Mutational analysis of a minibinder against a PemK-like protein

A tyrosine on one of the target's helices is the most conspicuous residue of this site, contacted by three side chains from the binder's first helix. The target is a bacterial PemK-like protein, and the binder has 64 residues. All structures are computed, and every statement about binding is a prediction drawn from a modeled interface, not a measurement.

Target sequence: MEIKQGYSYHIKDEFFDFVQDKYLMGNKENGNYRPHFLAIQDTKNEELYWMIPISSQVDKYKIIIEKKIKRYGKCNTIIIGKFAGRDNAFLIQNAFPIIKKFFDHVHTIENNPIMIHSKLNRELTVNLREVIAMYRRGIHLIFPDIDYIQGKMEELLNVR

Starting binder: NSAEEEEYAAFQARAKELIRERRPDLSDREVERIANQMWHEYEESDDDSDIDAAIEALVEAFLQ

This is the structural model for those sequences.
């Protein structure tokens, strides 16, 4: 399977069973497997991919966005954007690192991989890099324990 | 991000103070974990109460 930045993928249940992080979003939403947007291939370890889960609960996340804008003047952790022709929430606050082993397949409609608008792609990438940098400084605006998850992924890469 | 970073830091400092006051038996790691859980709940809450009142309510909920 060729893995490309800017496409979305379905993740194997085994990933979630292995890392057991309660703040990772469930692998299903309304009975359907969740697509995850591949935002970043890590520059220091090209075998690590940073994924942004996608949710159809737009109304819920709009309320959170409005709250953050009111309090802080902006929101860099949630973006509402088009996915497969419909508004969806891209949840940077639930992002996580993963390795190729746990990718199941590319998300498609009628065998066509889903692409997003280039402006949205760039915004997701820029915001995710910023939020990861904040996390590394101790400001945990990402809910999953991404340092722990990255360590688990690196352990698997070293056993190969 | 400076306004959110300042609120995060203030939230963590106050939450940890209250947790340690009520549960002096908890380790620093346990205190940090609870404070992080409180922050996650606070961020996704639609409660408009001031931050100090929110922290006090969350400490009661998490520590029972």
């Amino acid at each position: 399977m060729e893995i490309k930045q800017g496409y979305s993928y379905h993740i194997k249940d085994e990933f979630f069973d292995f890392v057991q992080d309660k703040y990772l979003m469930g692998n299903k939403e309304n009975g359907n497997y969740r697509p995850h947007f591949l935002a970043i291939q890590d520059t220091k370890n090209e075998e690590l991919y940073w994924m942004i889960p996608i949710s159809s609960q737009v109304d819920k996340y709009k309320i959170i966005i409005e709250k953050k804008i009111k309090r802080y003047g902006k929101c860099n952790t949630i973006i509402i954007g088009k996915f497969a022709g419909r508004d969806n929430a891209f949840l940077i606050q639930n992002a996580f690192p993963i390795i190729k082993k746990f990718f199941d397949h590319v998300h498609t409609i009628e065998n066509n991989p889903i692409m997003i608008h280039s402006k949205l792609n760039r915004e997701l990438t820029v915001n995710l890099r910023e939020v990861i940098a904040m996390y590394r400084r101790g400001i945990h605006l990402i809910f999953p324990d991404i340092d722990y998850i990255q360590g688990k992924m690196e352990e698997l890469l070293n056993v190969r | 991000n400076s306004a959110e970073e300042e609120e995060y830091a203030a939230f963590q400092a106050r939450a940890k103070e209250l947790i340690r006051e009520r549960r002096p038996d908890l380790s620093d790691r346990e205190v940090e974990r609870i404070a992080n859980q409180m922050w996650h709940e606070y961020e996704e809450s639609d409660d408009d109460s001031d931050i100090d009142a929110a922290i006090e309510a969350l400490v009661e909920a998490f520590l029972q």

Initially, binder helix 1 runs from that tyrosine, Tyr72, and the nearby Lys68 to target Ile139 and His140. Helix 2 meets target residues including Tyr23, Ile64, Gln93 and Phe143. Each mutant is made from the best design so far and compared with it.

Carrying E32Q, the modeled complex appears about as stable as the starting one. Glu32 in binder helix 2 has no steady target contact, whereas glutamine packs against target His140. The added contact brings no evident benefit, and the starting design is retained.

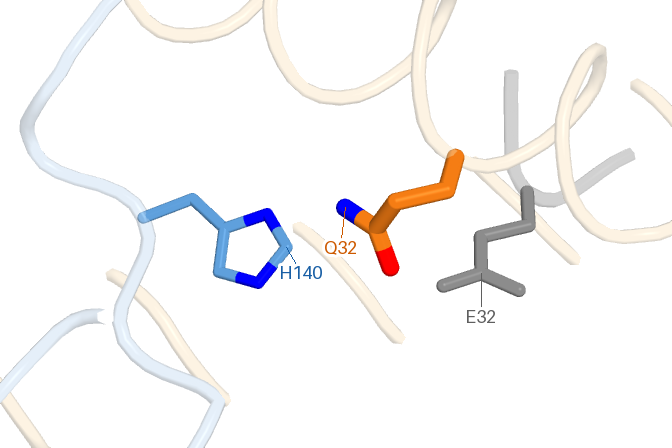
E32Q beside target His140, with the old side chain in gray, the new one in orange and the target in blue. The close-ups each come from a single predicted structure, whose polar contacts are dashed; the description keeps to bonds found in a majority of the models.

For E4T, the predicted effect on binding is strongly unfavorable. Glu4 in binder helix 1 forms a salt bridge with target Lys68 and lies against Tyr72 and Leu141. With threonine, the binder cannot be placed reliably on the target. A short, neutral side chain presumably supplies neither the charge nor the reach required.

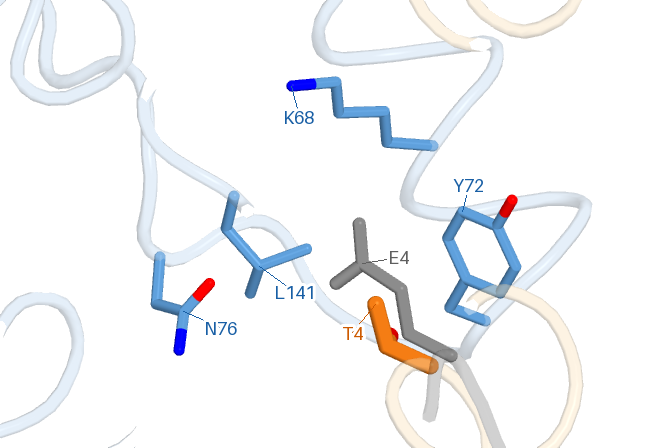
E4T with target Lys68, Tyr72, Asn76 and Leu141.

The E4P/E5I/E7Q/Y8M mutant is predicted to lose much of its affinity. Besides Glu4, it replaces binder Glu5, which pairs with target Arg137, Glu7, which hydrogen-bonds to Tyr72, and Tyr8, which rests on Ile139 and His140. No dependable binding mode emerges. Proline may also distort helix 1, but the four effects cannot be separated.

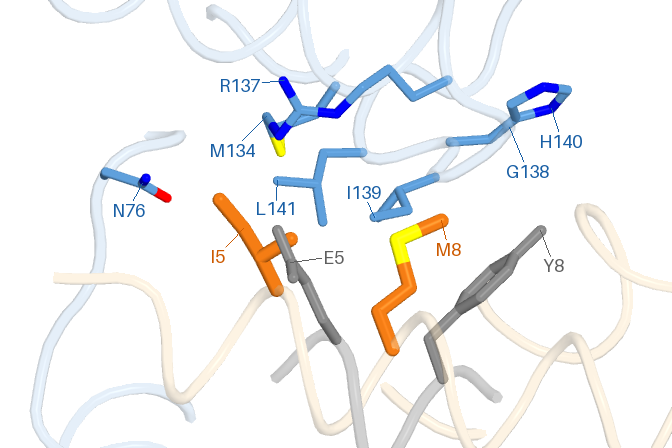
Y8M and E5I with target Met134, Arg137, Ile139, His140 and Leu141.

With E4D, the binder is expected to bind far less strongly. Aspartate keeps the charge that pairs with target Lys68 but is one methylene shorter, and the position of the binder becomes uncertain. Charge alone therefore seems insufficient: glutamate's length probably lets it reach the lysine while touching Tyr72 and Leu141.

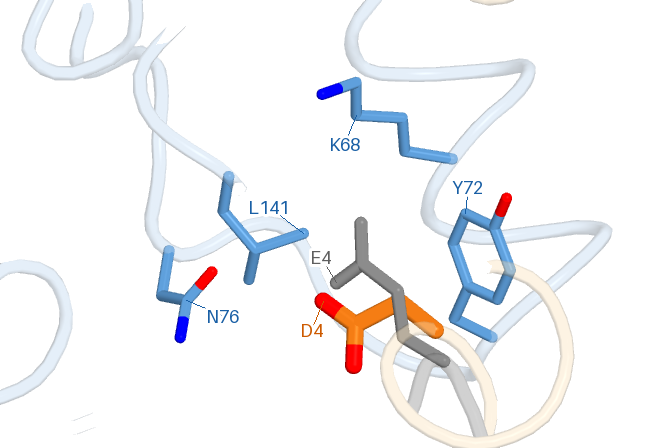
E4D with target Lys68, Tyr72, Asn76 and Leu141.

The A3L/E4D/Y8F/D48E mutant probably binds much less strongly, according to the model. It enlarges binder Ala3 beside target Tyr72, shortens Glu4, removes the Tyr8 hydroxyl and lengthens a loop residue with no steady contact. The complex is again poorly defined. Since E4D alone causes a large loss, little can be concluded about the other three mutations.

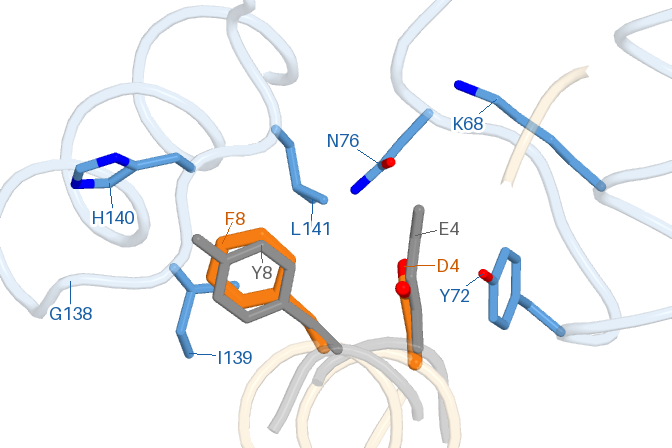
Y8F and E4D with target Lys68, Tyr72, Ile139, His140 and Leu141.

Relative to the best design so far, E44Q strengthens the predicted association. Glu44, at the end of binder helix 2, lies against target Ile64 and hydrogen-bonds to Gln93. Glutamine keeps that bond and packs against Phe143, with the Ile64 contact reappearing in later models. A neutral amide is plausibly easier to bury than a carboxylate in these partly hydrophobic surroundings. E44Q is carried forward.

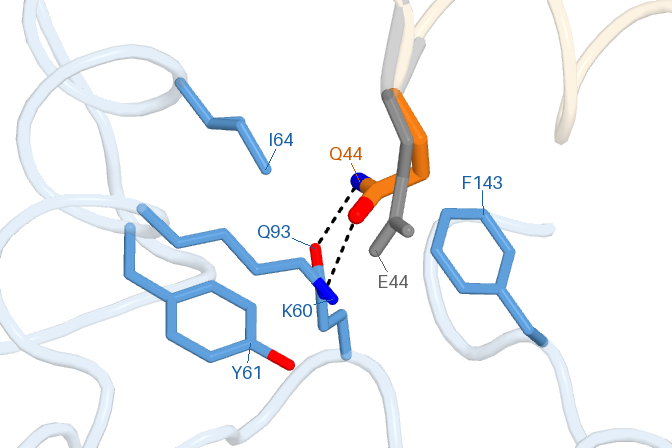
E44Q with target Tyr61, Ile64, Gln93 and Phe143.

Carrying N1Q/Y8S/Q37D/Q44V, the modeled complex appears far less stable. The binder loses the Tyr8 ring from target Ile139 and His140, gains a charge beside Tyr23, and gives up the amide that bonds to Gln93. Its first residue had no steady contact. No reliable arrangement is found, and the loss cannot be assigned to one mutation.

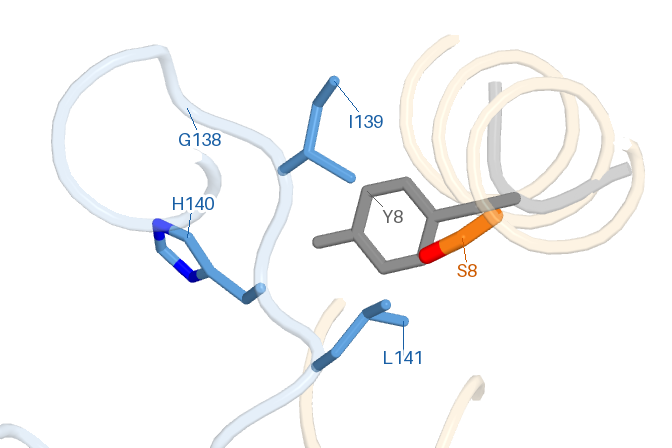
Y8S with target Gly138, Ile139, His140 and Leu141.

For Y8N, the computed effect is strongly unfavorable. Binder Tyr8 covers target Ile139 and His140 and hydrogen-bonds to the His140 backbone, whereas asparagine leaves the binder without a well-defined position. The small amide can form hydrogen bonds, but likely lacks the reach and broad surface of tyrosine.

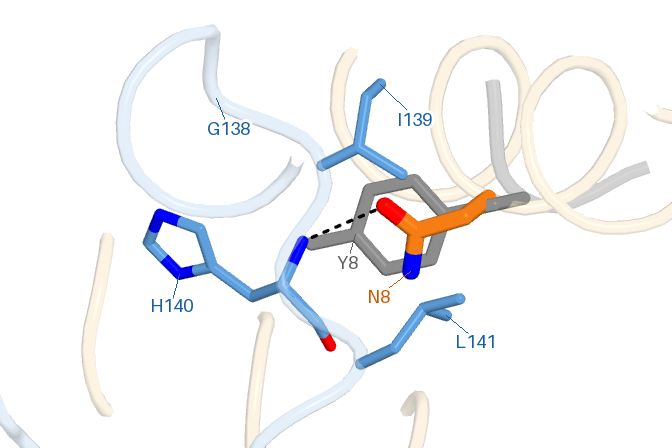
Y8N with target Gly138, Ile139, His140 and Leu141.

The N36D mutant gains predicted affinity. Asn36 in binder helix 2 only grazes target His140, while aspartate packs against it and forms a hydrogen bond. The two side chains are similar in size, so the gain probably reflects the carboxylate being a better acceptor for the histidine. N36D joins E44Q in the best design so far.

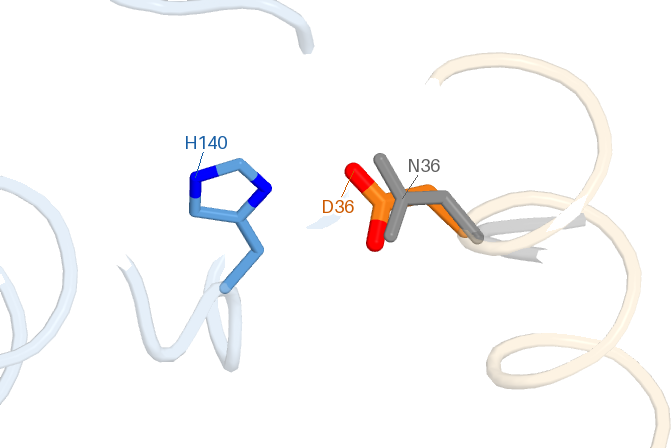
N36D with target His140.

With R29M/D36E/Q37T/Q44I, the binder is expected to bind much less strongly. In helix 2, Met29 loses the salt bridge from arginine to target Asp145, and Ile44 keeps Ile64 but loses Gln93 and Phe143. Glu36 preserves the His140 contacts, and Thr37 exchanges packing on Lys22 and Tyr23 for a hydrogen bond to Tyr23. The losses at positions 29 and 44 are plausible causes, though neither is isolated here.

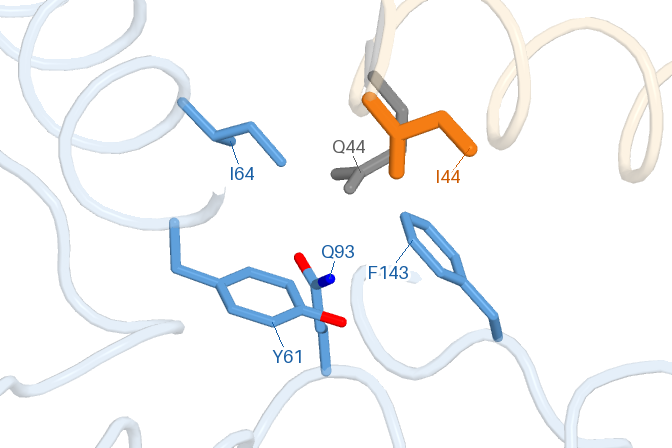
Q44I with target Tyr61, Ile64, Gln93 and Phe143.

The Q37G/H40Y/D47L/F62W mutant probably binds more strongly, as modeled. In binder helix 2, Tyr40 takes over the contacts of histidine with target Tyr23 and Phe143, while Gly37 gives up most of the packing on Lys22 and Tyr23. Loop residue 47 loses a marginal contact with Arg71, and Trp62 in helix 3 just brushes Lys22 and Tyr23. Two backbone hydrogen bonds to target Lys67 also disappear. The larger ring at position 40 may suit its aromatic neighbors, but the contacts do not clearly explain the gain. All four mutations are carried forward together.

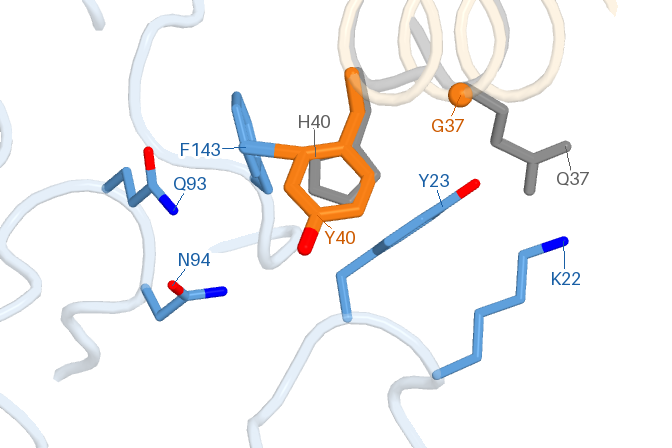
H40Y and Q37G with target Lys22, Tyr23, Gln93, Asn94 and Phe143.

Against this new background, E21A leaves the predicted association essentially unchanged. Neither glutamate nor alanine at this position in binder helix 1 makes steady contact with the target, and both suit a helix. The mutation is not retained.

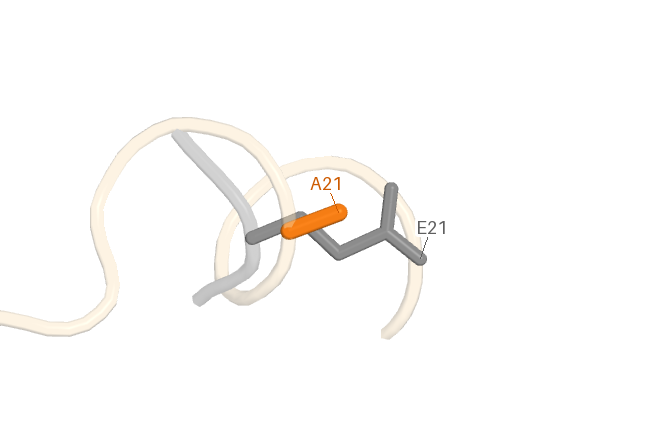
E21A, with no target residue close enough to be drawn.

Carrying R29Q, the modeled complex appears less stable than that of the best design so far. Neutral glutamine cannot replace the salt bridge from binder Arg29 to target Asp145 and makes no steady contact. Binder Arg33 also stops packing against Asp145, and Tyr8 loses a hydrogen bond to His140. The positive charge seems to help secure this edge of the interface.

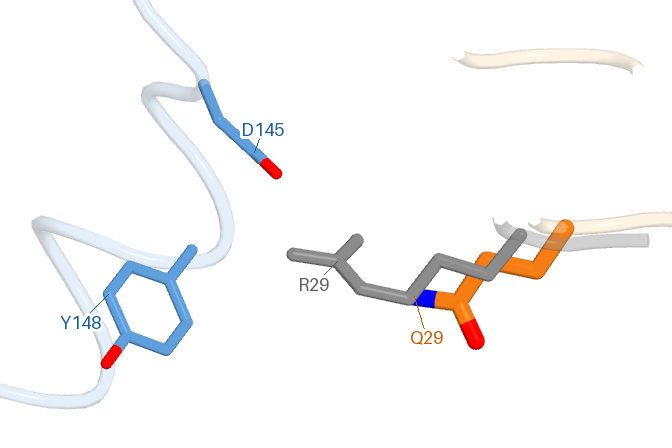
R29Q with target Asp145 and Tyr148.

For E7Q/R29Y/R33M/W39L, the prediction is strongly unfavorable. These mutations remove both binder arginines paired with target Asp145, the Glu7 charge now paired with Arg71, and the Trp39 ring that rests on Leu141. The model gives no trustworthy placement. Losing three salt bridges could account for this, although the individual contributions are unknown.

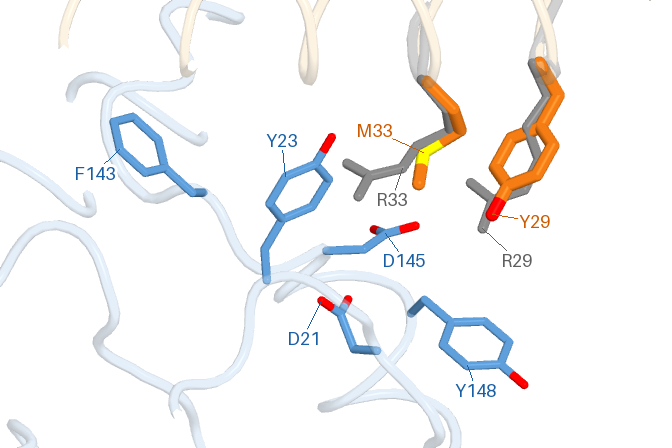
R33M and R29Y laid onto the earlier design's pose, with target Asp21, Tyr23, Phe143, Asp145 and Tyr148.

The E4R mutant shows a large loss of predicted affinity. Arginine still reaches target Lys68, Tyr72 and Leu141, and adds a hydrogen bond to Thr77, but like charges now meet in place of the salt bridge. Binder Ala3, Glu5 and Trp39 also lose their respective contacts with Tyr72, Arg137 and Leu141. Together with the threonine and aspartate results, this suggests that position 4 needs both length and negative charge.

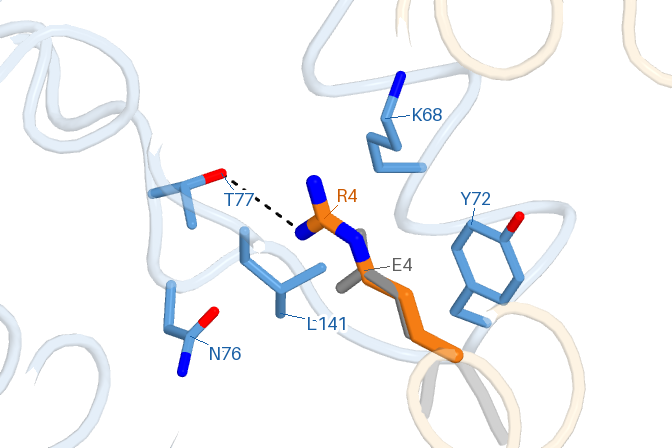
E4R with target Lys68, Tyr72, Asn76, Thr77 and Leu141.

With D46I, the binder is expected to bind less strongly. Asp46, in the loop after binder helix 2, makes only marginal contact with target Lys67. Isoleucine packs against target Ile63, and binder Asn1 gains a contact with Lys74, so the contacts do not explain the decline. Aspartate may offer a loose attraction to the lysine or support the loop's shape.

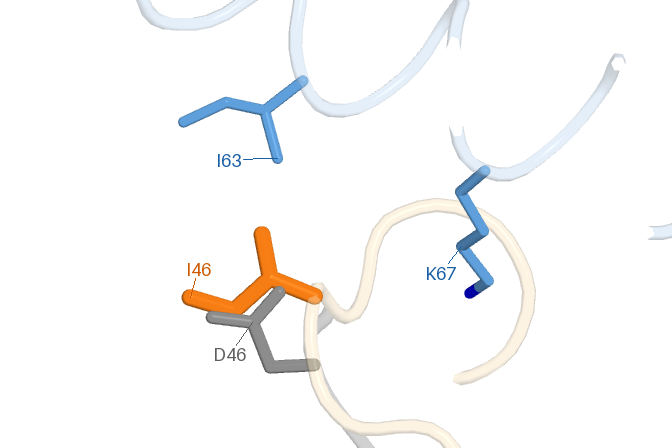
D46I with target Ile63 and Lys67.

The best design overall carries N36D/Q37G/H40Y/E44Q/D47L/F62W. It is predicted to bind far better than the starting design, and its interface is modeled with confidence.

Final binder: NSAEEEEYAAFQARAKELIRERRPDLSDREVERIADGMWYEYEQSDLDSDIDAAIEALVEAWLQ

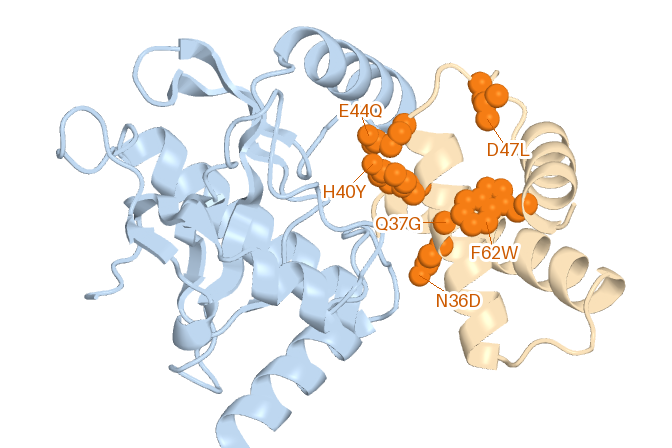
The final complex, with the target in pale blue, the binder in pale orange and side chains that differ from the start as orange spheres.

On binder helix 1, the predictions favor glutamate at position 4, spanning target Lys68, Tyr72 and Leu141, and tyrosine at position 8, against Ile139 and His140. On helix 2, they favor arginine at 29 for target Asp145, aspartate at 36 for His140, and a neutral amide at 44 between Ile64, Gln93 and Phe143. Further support, not tested individually, comes from binder Glu5, Glu7 and Glu43 facing basic residues, Arg33 facing Asp145, and Trp39 and Tyr40 on hydrophobic surface. The predictions argue against shortening Glu4 or reversing its charge, replacing Tyr8 with a small polar residue, neutralizing Arg29, or putting isoleucine in place of Asp46.